# A helical minibinder against a Bacteroidota transcriptional regulator

A lone tryptophan, carried on a loop, marked the site studied on this transcriptional regulator from Bacteroidota. Near it lay helical surfaces in which hydrophobic side chains mixed with threonines and charged residues. The binder had 76 residues and met the site mainly through its third and fourth helices. All structures and binding effects described here were computed, and none was measured.

Target sequence: MEKDTTIAEEVLCKSRILAIKDTSDILCGKWKIFILGTLLVTGKMRFMELLHTIDGIGKKMLSKELHDLELNGLIHRTEIKTKPITVEYQLSKQGKTLSKLIEEMITWGSQYRKDLLNLHEKKMNTEI

Starting binder: SKSKAEVAEELIAAEKRAAAAGVDPVEALNEELEKIEDPELRLYQRNFLMVYAHNAKSGRGLEVMKLLLAKIKENQ

Folding the sequences together gives this model.
């Protein structure tokens, strides 16, 4: 009984580590969060609209990031039969579920930055 | 209940007021966000501010907010 419980706990622990690694791999890079956040705000966007909205990203990098997000099921790429053909990107249902995770990351990072600034000010005052 | 376009218009107006007052718009908008209790509205506004802040570093913050508003209206 104790060995069975310990084995179940080890499997659960390894499963959580794998889940963290998968999440990290899916969201890696500095652009995916901005792309997802932009699509959350606007709904649908064309490639050139995204390119103009995300300062500093190049065409090749944006294309790569969008491809990765599509392969991971976080966005949909839709061709619309217009003249000329229009390609639009939008969050998938699964991509929308990442919104809460991204919000928690922003909240934590903001508090972390405030704490670092307060610590830095404290050190400066102490050194006098 | 407020629409996405109404929220975007309010944020653009708040940015202009902060800039005119010589206050950092990112800091001023972030303080207002912390008072919002509606989780859906808070999530939307936080992501809008994140996009603004990224583009504000190069002086394109307000321009991008207006582009986002135009797209929101186009998408309904």
């Amino acid at each position: 009984m104790e060995k069975d419980t310990t084995i179940a706990e080890e499997v659960l622990c390894k499963s959580r580590i794998l889940a963290i690694k998968d999440t990290s791999d899916i969201l890696c890079g500095k652009w995916k969060i901005f792309i997802l956040g932009t699509l959350l705000v606007t709904g649908k966007m064309r490639f050139m609209e995204l390119l103009h909205t995300i300062d500093g990203i190049g065409k090749k990098m944006l294309s790569k990031e969008l491809h990765d997000l599509e392969l991971n099921g976080l966005i949909h790429r839709t061709e619309i039969k217009t003249k000329p053909i229009t390609v639009e990107y939008q969050l998938s249902k699964q991509g929308k579920t990442l919104s809460k995770l991204i919000e928690e990351m922003i909240t934590w990072g903001s508090q972390y930055r405030k704490d670092l600034l307060n610590l830095h000010e404290k050190k400066m005052n102490t050194e006098i | 209940s407020k629409s996405k376009a109404e929220v975007a218009e309010e944020l653009i107006a708040a940015e202009k007021r902060a800039a005119a007052a010589g206050v950092d718009p990112v800091e001023a908008l972030n303080e207002e966000l912390e008072k919002i209790e509606d989780p859906e509205l808070r999530l939307y506004q936080r992501n809008f501010l994140m996009v603004y802040a990224h583009n504000a570093k190069s002086g394109r913050g307000l321009e991008v907010m207006k582009l986002l508003l135009a797209k929101i209206k186009e998408n309904q």

Each trial introduced one or more mutations into the reference, meaning the best design up to that point, and was judged against it.

## The fourth helix and the charged side chains

The first trial put serine in place of the binder's Lys71, and binding was expected to be much weaker than that of the reference. The lysine had rested against the target's Thr42, Met45 and Glu49, forming a salt bridge with the glutamate. Serine kept Thr42 and hydrogen-bonded to the backbone of the target's Lys44, but no longer reached Met45 or Glu49. The loss of both length and charge probably outweighed the new bond.

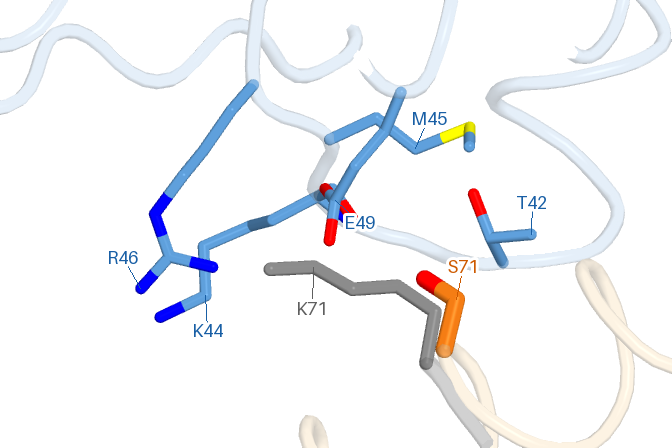
Serine in place of binder Lys71, with the old side chain in gray, the new one in orange and target Thr42, Lys44, Met45, Arg46 and Glu49 in blue. Throughout, dashed lines are the polar contacts of just the one model drawn; a bond that most other predictions lack is treated as absent in the text.

With glutamate in place of the binder's Arg60, predicted affinity declined steeply. From the fourth helix, the arginine had formed a salt bridge with the target's Asp55 and a hydrogen bond to the backbone of its His52. The variant could not be placed reliably on the target, but an acid facing Asp55 would plausibly have turned attraction into repulsion.

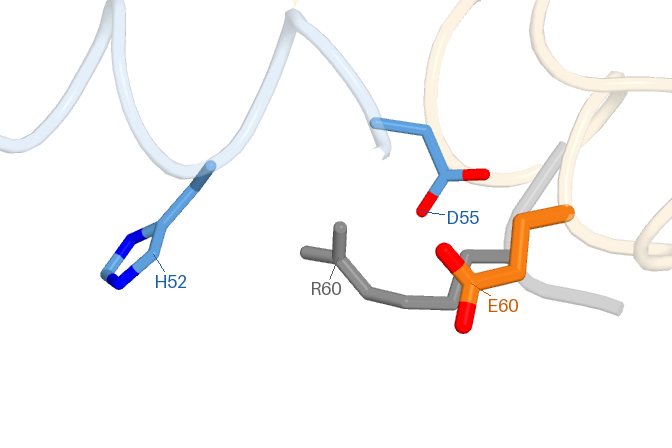
Glutamate in place of binder Arg60, with target His52 and Asp55.

The next trial concerned arginine in place of the binder's Lys71. It hurt modelled binding, though less than serine had. Arginine preserved the lysine's contacts, added a salt bridge to the target's Glu88 and bonded to the backbone of its Lys44, while the binder's Met50 lost touch with target Ile33. Both bases lay near the target's positively charged Arg46, and the contacts did not clearly explain why lysine fared better.

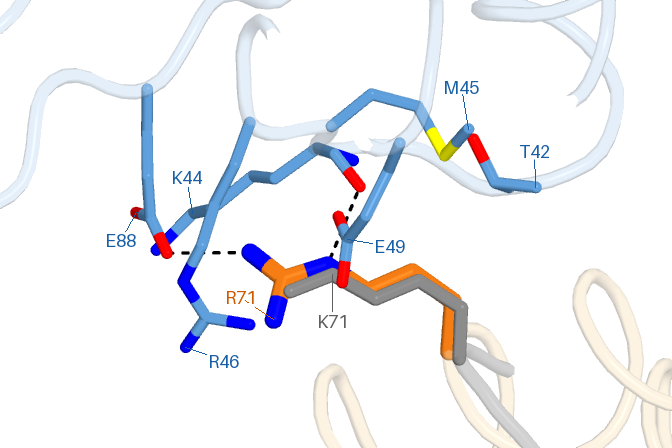
Arginine in place of binder Lys71, with target Thr42, Lys44, Met45, Arg46, Glu49 and Glu88.

Under three mutations in the binder's third helix, isoleucine in place of Tyr44, valine in place of Arg46 and glycine in place of Val51, predicted binding was far worse. The tyrosine had touched the target's Val41, the arginine its Glu103 and Ile106, and the valine its Thr38. No dependable model of the complex emerged. A salt bridge to Glu103 was no longer possible from position 46, and glycine tends to destabilize helices, but no single mutation could be blamed.

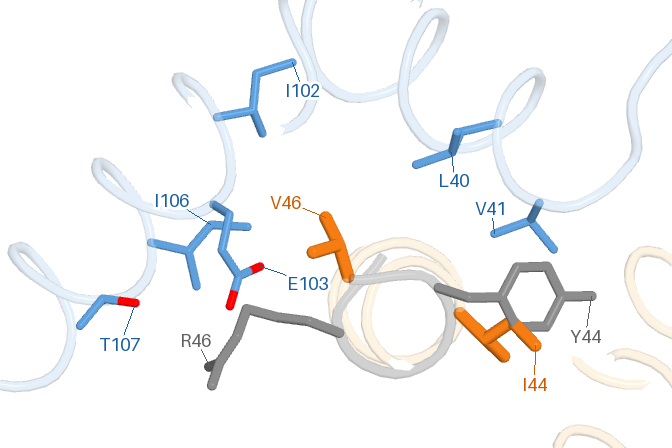
Valine in place of binder Arg46 and isoleucine in place of Tyr44, with the variant laid onto the earlier design's pose beside target Leu40, Val41, Ile102, Glu103, Ile106 and Thr107.

Compared with the reference, the binder carrying asparagine in place of Arg42 showed a loss of computed affinity. This third-helix arginine had also formed a salt bridge with the target's Glu103. The shorter, neutral asparagine only grazed the glutamate, which suggested that the charge pair had been useful.

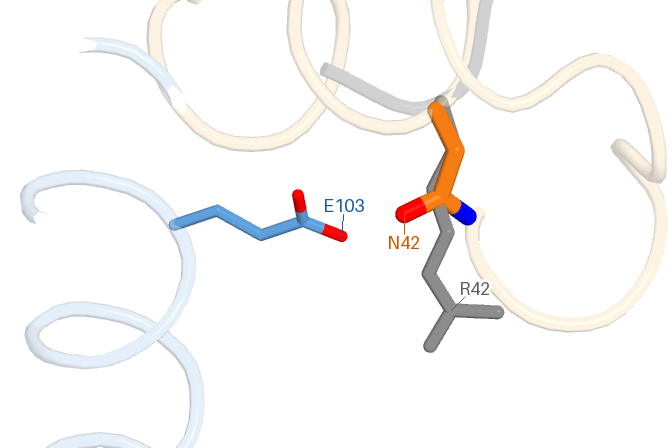
Asparagine in place of binder Arg42, with target Glu103.

## Around the target's Thr42, His52 and Phe34

For serine in place of the binder's Ile72, much weaker binding was expected. The isoleucine had covered the target's Val41 and Thr42 from the fourth helix. Serine offered only a hydrogen bond to the Val41 backbone, and the salt bridge between binder Glu74 and target Arg46 disappeared. A polar bond was apparently a poor exchange for burying this largely nonpolar surface.

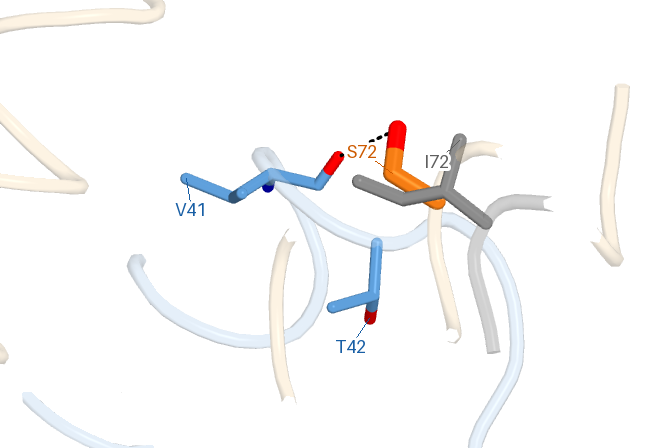
Serine in place of binder Ile72, with target Val41 and Thr42.

Aspartate in place of the binder's Asn75 brought a large decline in predicted affinity. Near the end of the fourth helix, the asparagine had hydrogen-bonded to the backbone of the target's Thr42 and Lys44, which aspartate scarcely reached. The two side chains are similar in shape, but aspartate cannot donate a hydrogen bond to a backbone carbonyl, a likely cause of the loss.

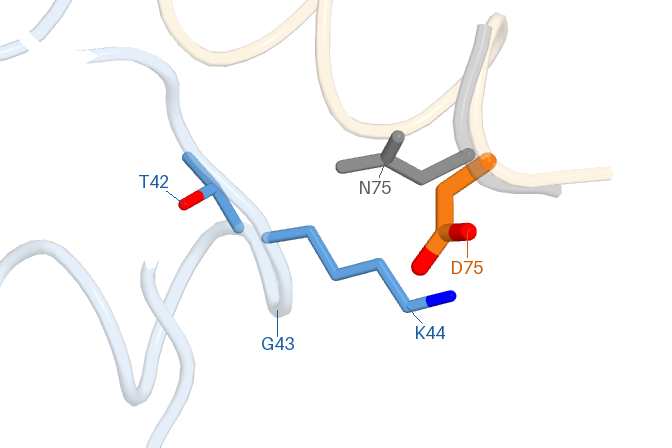
Aspartate in place of binder Asn75, with target Thr42, Gly43 and Lys44.

The following trial concerned phenylalanine in place of the binder's Leu67. It helped modelled binding, and the variant became the reference. The leucine had made no lasting contact from the fourth helix, whereas the ring lay against the target's Glu49 and His52. The binder's Arg60 also gained a hydrogen bond to the His52 side chain. The larger residue seemed to occupy surface that had gone unused.

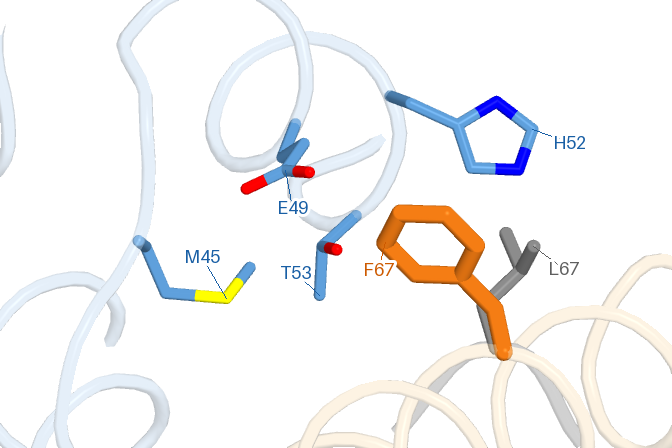
Phenylalanine in place of binder Leu67, with target Met45, Glu49, His52 and Thr53.

Under phenylalanine in place of the binder's Met50, computed binding was far worse. Both side chains met the target's Ile33 and Phe34 from the third helix, although the binder's Leu43 lost contact with target Leu40 in the variant. So small a change hardly explained the result; a rigid ring may have fitted less easily than flexible methionine.

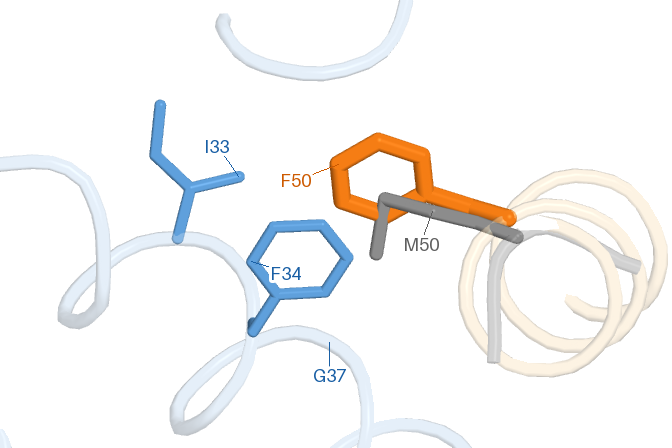
Phenylalanine in place of binder Met50, with target Ile33, Phe34 and Gly37.

Relative to the reference, the binder carrying tyrosine in place of Leu43, phenylalanine in place of His54 and histidine in place of Asn55 showed a severe loss of predicted affinity. The leucine had touched the target's Leu40, Ser99 and Glu103. The histidine had lain against target Trp31 and Phe34, and it and the asparagine had supplied hydrogen bonds to the backbone at target Thr53 and Asp55. The variant's position on the target was too uncertain to interpret, and the three effects could not be separated.

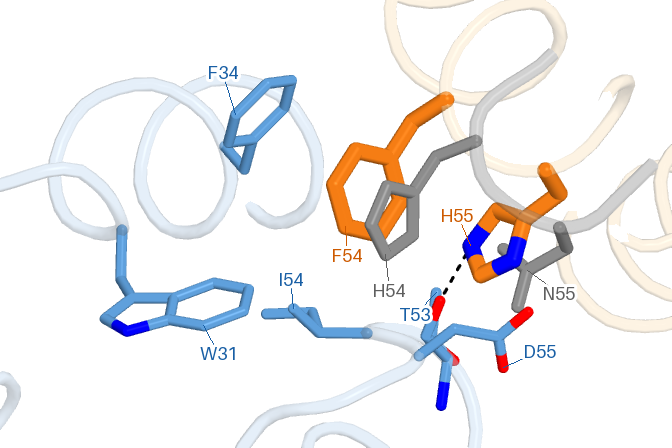
Phenylalanine in place of binder His54 and histidine in place of Asn55, with target Trp31, Phe34, Thr53, Ile54 and Asp55.

## Where the two helices meet the target's threonines and tryptophan

For phenylalanine in place of the binder's Leu68, binding was expected to be far weaker. This fourth-helix leucine had touched the target's Thr42, and the ring extended further, to Thr38, Val41 and Thr53. However, binder Phe67 shifted from target His52 toward Met45, and binder Leu43 left target Leu40. The added bulk probably disturbed its neighbours despite touching more of the target.

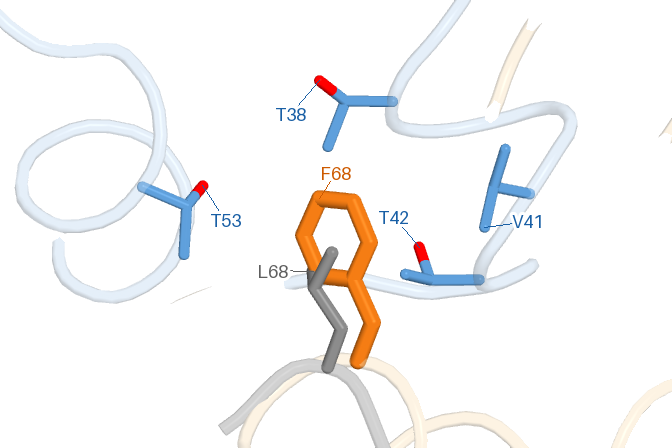
Phenylalanine in place of binder Leu68, with target Thr38, Val41, Thr42 and Thr53.

With histidine in place of the binder's Ile72, predicted affinity fell sharply. Like serine, histidine bonded to the backbone of the target's Val41 and gave up the nonpolar contact with Val41 and Thr42. The salt bridge from binder Glu74 to target Arg46 was again lost. Polar residues of very different sizes had thus behaved alike, pointing to a need for hydrophobic character.

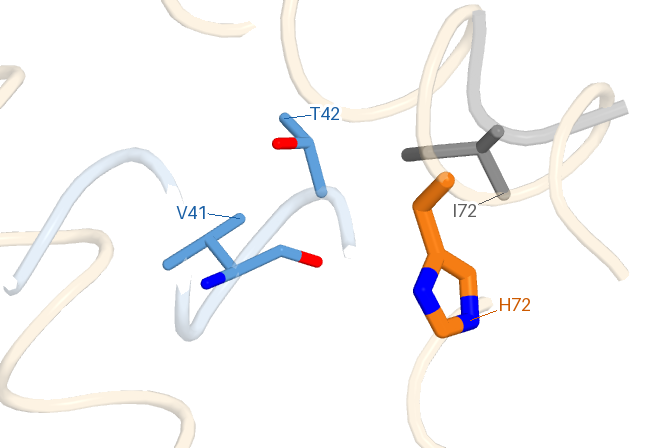
Histidine in place of binder Ile72, with target Val41 and Thr42.

Next came valine in place of the binder's His54. It greatly hurt modelled binding. Valine retained the target's Phe34 but lost Trp31 and Asp55, including the hydrogen bond to the Asp55 backbone. Histidine probably suited this spot because one side chain provided both a flat ring and a bonding nitrogen.

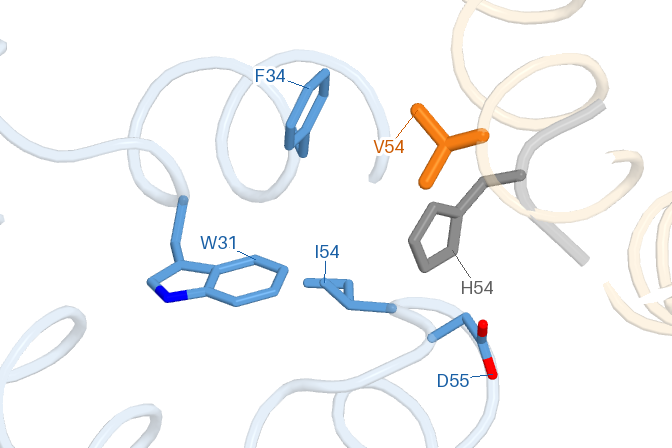
Valine in place of binder His54, with target Trp31, Phe34, Ile54 and Asp55.

Under glycine in place of the binder's Leu68, computed binding was much worse. Contact with the target's Thr42 all but vanished, while binder Phe67 picked up target Met45. Glycine presumably left a gap and loosened the helix. Together with the phenylalanine result, this suggested a space suited to a side chain of about leucine's size.

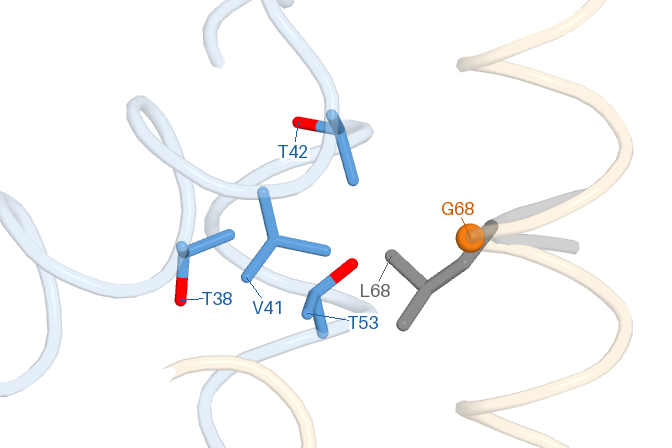
Glycine in place of binder Leu68, with target Thr38, Val41, Thr42 and Thr53.

## The third helix along the target's Thr38 and Val41

Compared with the reference, the binder carrying isoleucine in place of Val51 showed a gain in predicted affinity, and it was carried forward. Both residues sat against the target's Thr38, so the extra carbon may simply have filled the space more snugly. Elsewhere, binder Lys4 gained a hydrogen bond to the backbone of target Leu40, and binder Glu40 a salt bridge with target Lys96.

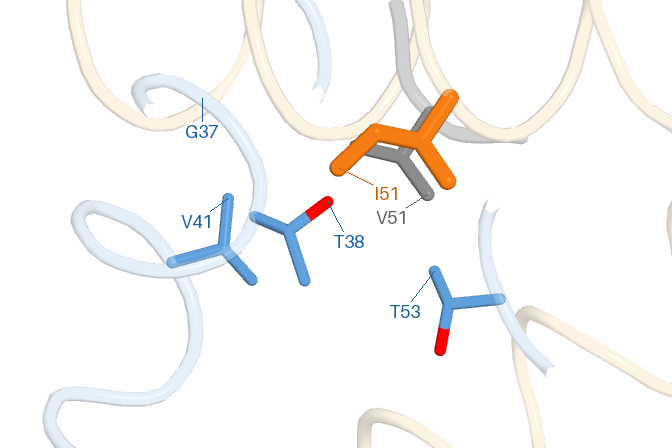
Isoleucine in place of binder Val51, with target Gly37, Thr38, Val41 and Thr53.

For histidine in place of the binder's Tyr44, weaker binding was expected. Histidine kept the tyrosine's contact with the target's Val41 and added a hydrogen bond to its backbone. Yet the new interactions of binder Lys4 and Glu40 were lost, as was a salt bridge from binder Glu34 to target Lys114. The cost may therefore have arisen away from the mutated residue.

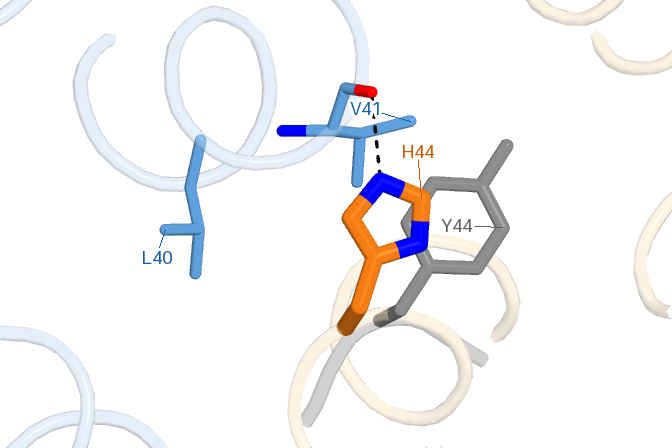
Histidine in place of binder Tyr44, with target Leu40 and Val41.

With tryptophan in place of the binder's Gln45, isoleucine in place of Asn47 and glutamate in place of Gln76, predicted affinity improved, and the variant became the reference. Positions 45 and 76 made no steady target contact before or after. Isoleucine kept the asparagine's contacts with the target's Gly37 and Leu40 and added Val41. Binder Arg46 gained a hydrogen bond to target Thr107, while binder Glu40 lost its salt bridges. A better hydrophobic match at position 47 was plausible, but no variant isolated it.

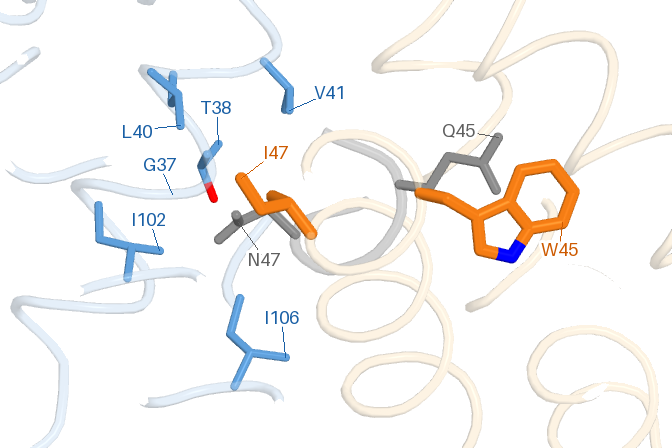
Isoleucine in place of binder Asn47 and tryptophan in place of Gln45, with target Gly37, Thr38, Leu40, Val41, Ile102 and Ile106.

A further trial concerned methionine in place of the binder's Asn55. It badly hurt modelled binding. The asparagine had hydrogen-bonded to the backbone of the target's Thr53, whereas methionine merely rested against that residue. Binder Lys4 and Leu43 also lost their contacts with target Leu40. The backbone at Thr53 appeared to favor a polar partner over added nonpolar bulk.

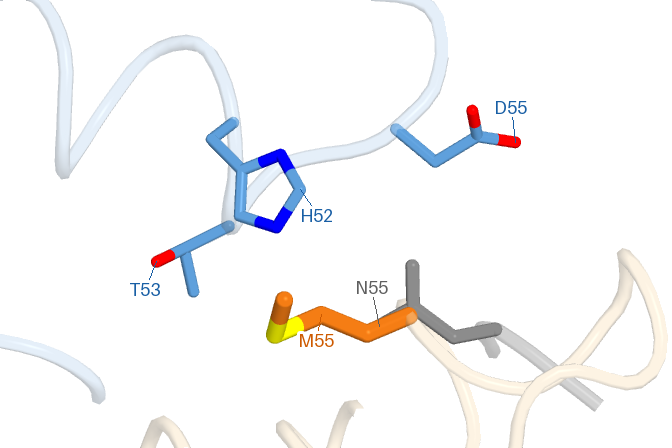
Methionine in place of binder Asn55, with target His52, Thr53 and Asp55.

## What the target wanted from a binder

The best design overall combined Trp45, Ile47, Ile51, Phe67 and Glu76. It was predicted to bind far better than the starting design, and its interface was modelled with confidence.

Final binder: SKSKAEVAEELIAAEKRAAAAGVDPVEALNEELEKIEDPELRLYWRIFLMIYAHNAKSGRGLEVMKFLLAKIKENE

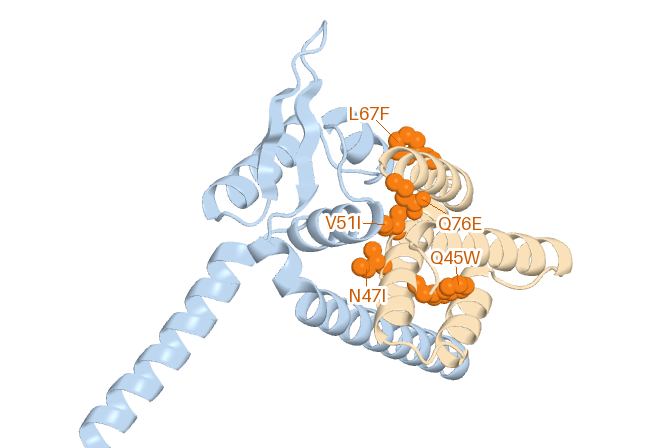
The final complex, with the target in pale blue, the binder in pale orange and the side chains that differ from the start as orange spheres.

The predictions favored closely fitted hydrophobic side chains over the target's Phe34, Thr38, Val41, Thr42 and Thr53: methionine at binder position 50, isoleucine at 51 and 72, and leucine at 68. Isoleucine at 47 fitted this pattern, though it was tested only with other mutations. Rings were favored at binder position 67, against target Glu49 and His52, and as histidine at 54, against target Trp31.

Around this core, the models preferred asparagines at binder positions 55 and 75 to bond with the target's backbone. They also favored basic residues opposite its acids, with binder Arg60 facing Asp55, Lys71 facing Glu49, and Arg42 near Glu103, although only the binder's Arg46 held a salt bridge to Glu103 in the final model. They disfavored acids at binder positions 60 and 75, polar residues at 72, phenylalanine at 50 or 68, and smaller side chains at 44, 54, 68 and 71. An added hydrogen bond or a wider contact did not by itself raise predicted affinity, particularly when existing interactions were lost in exchange.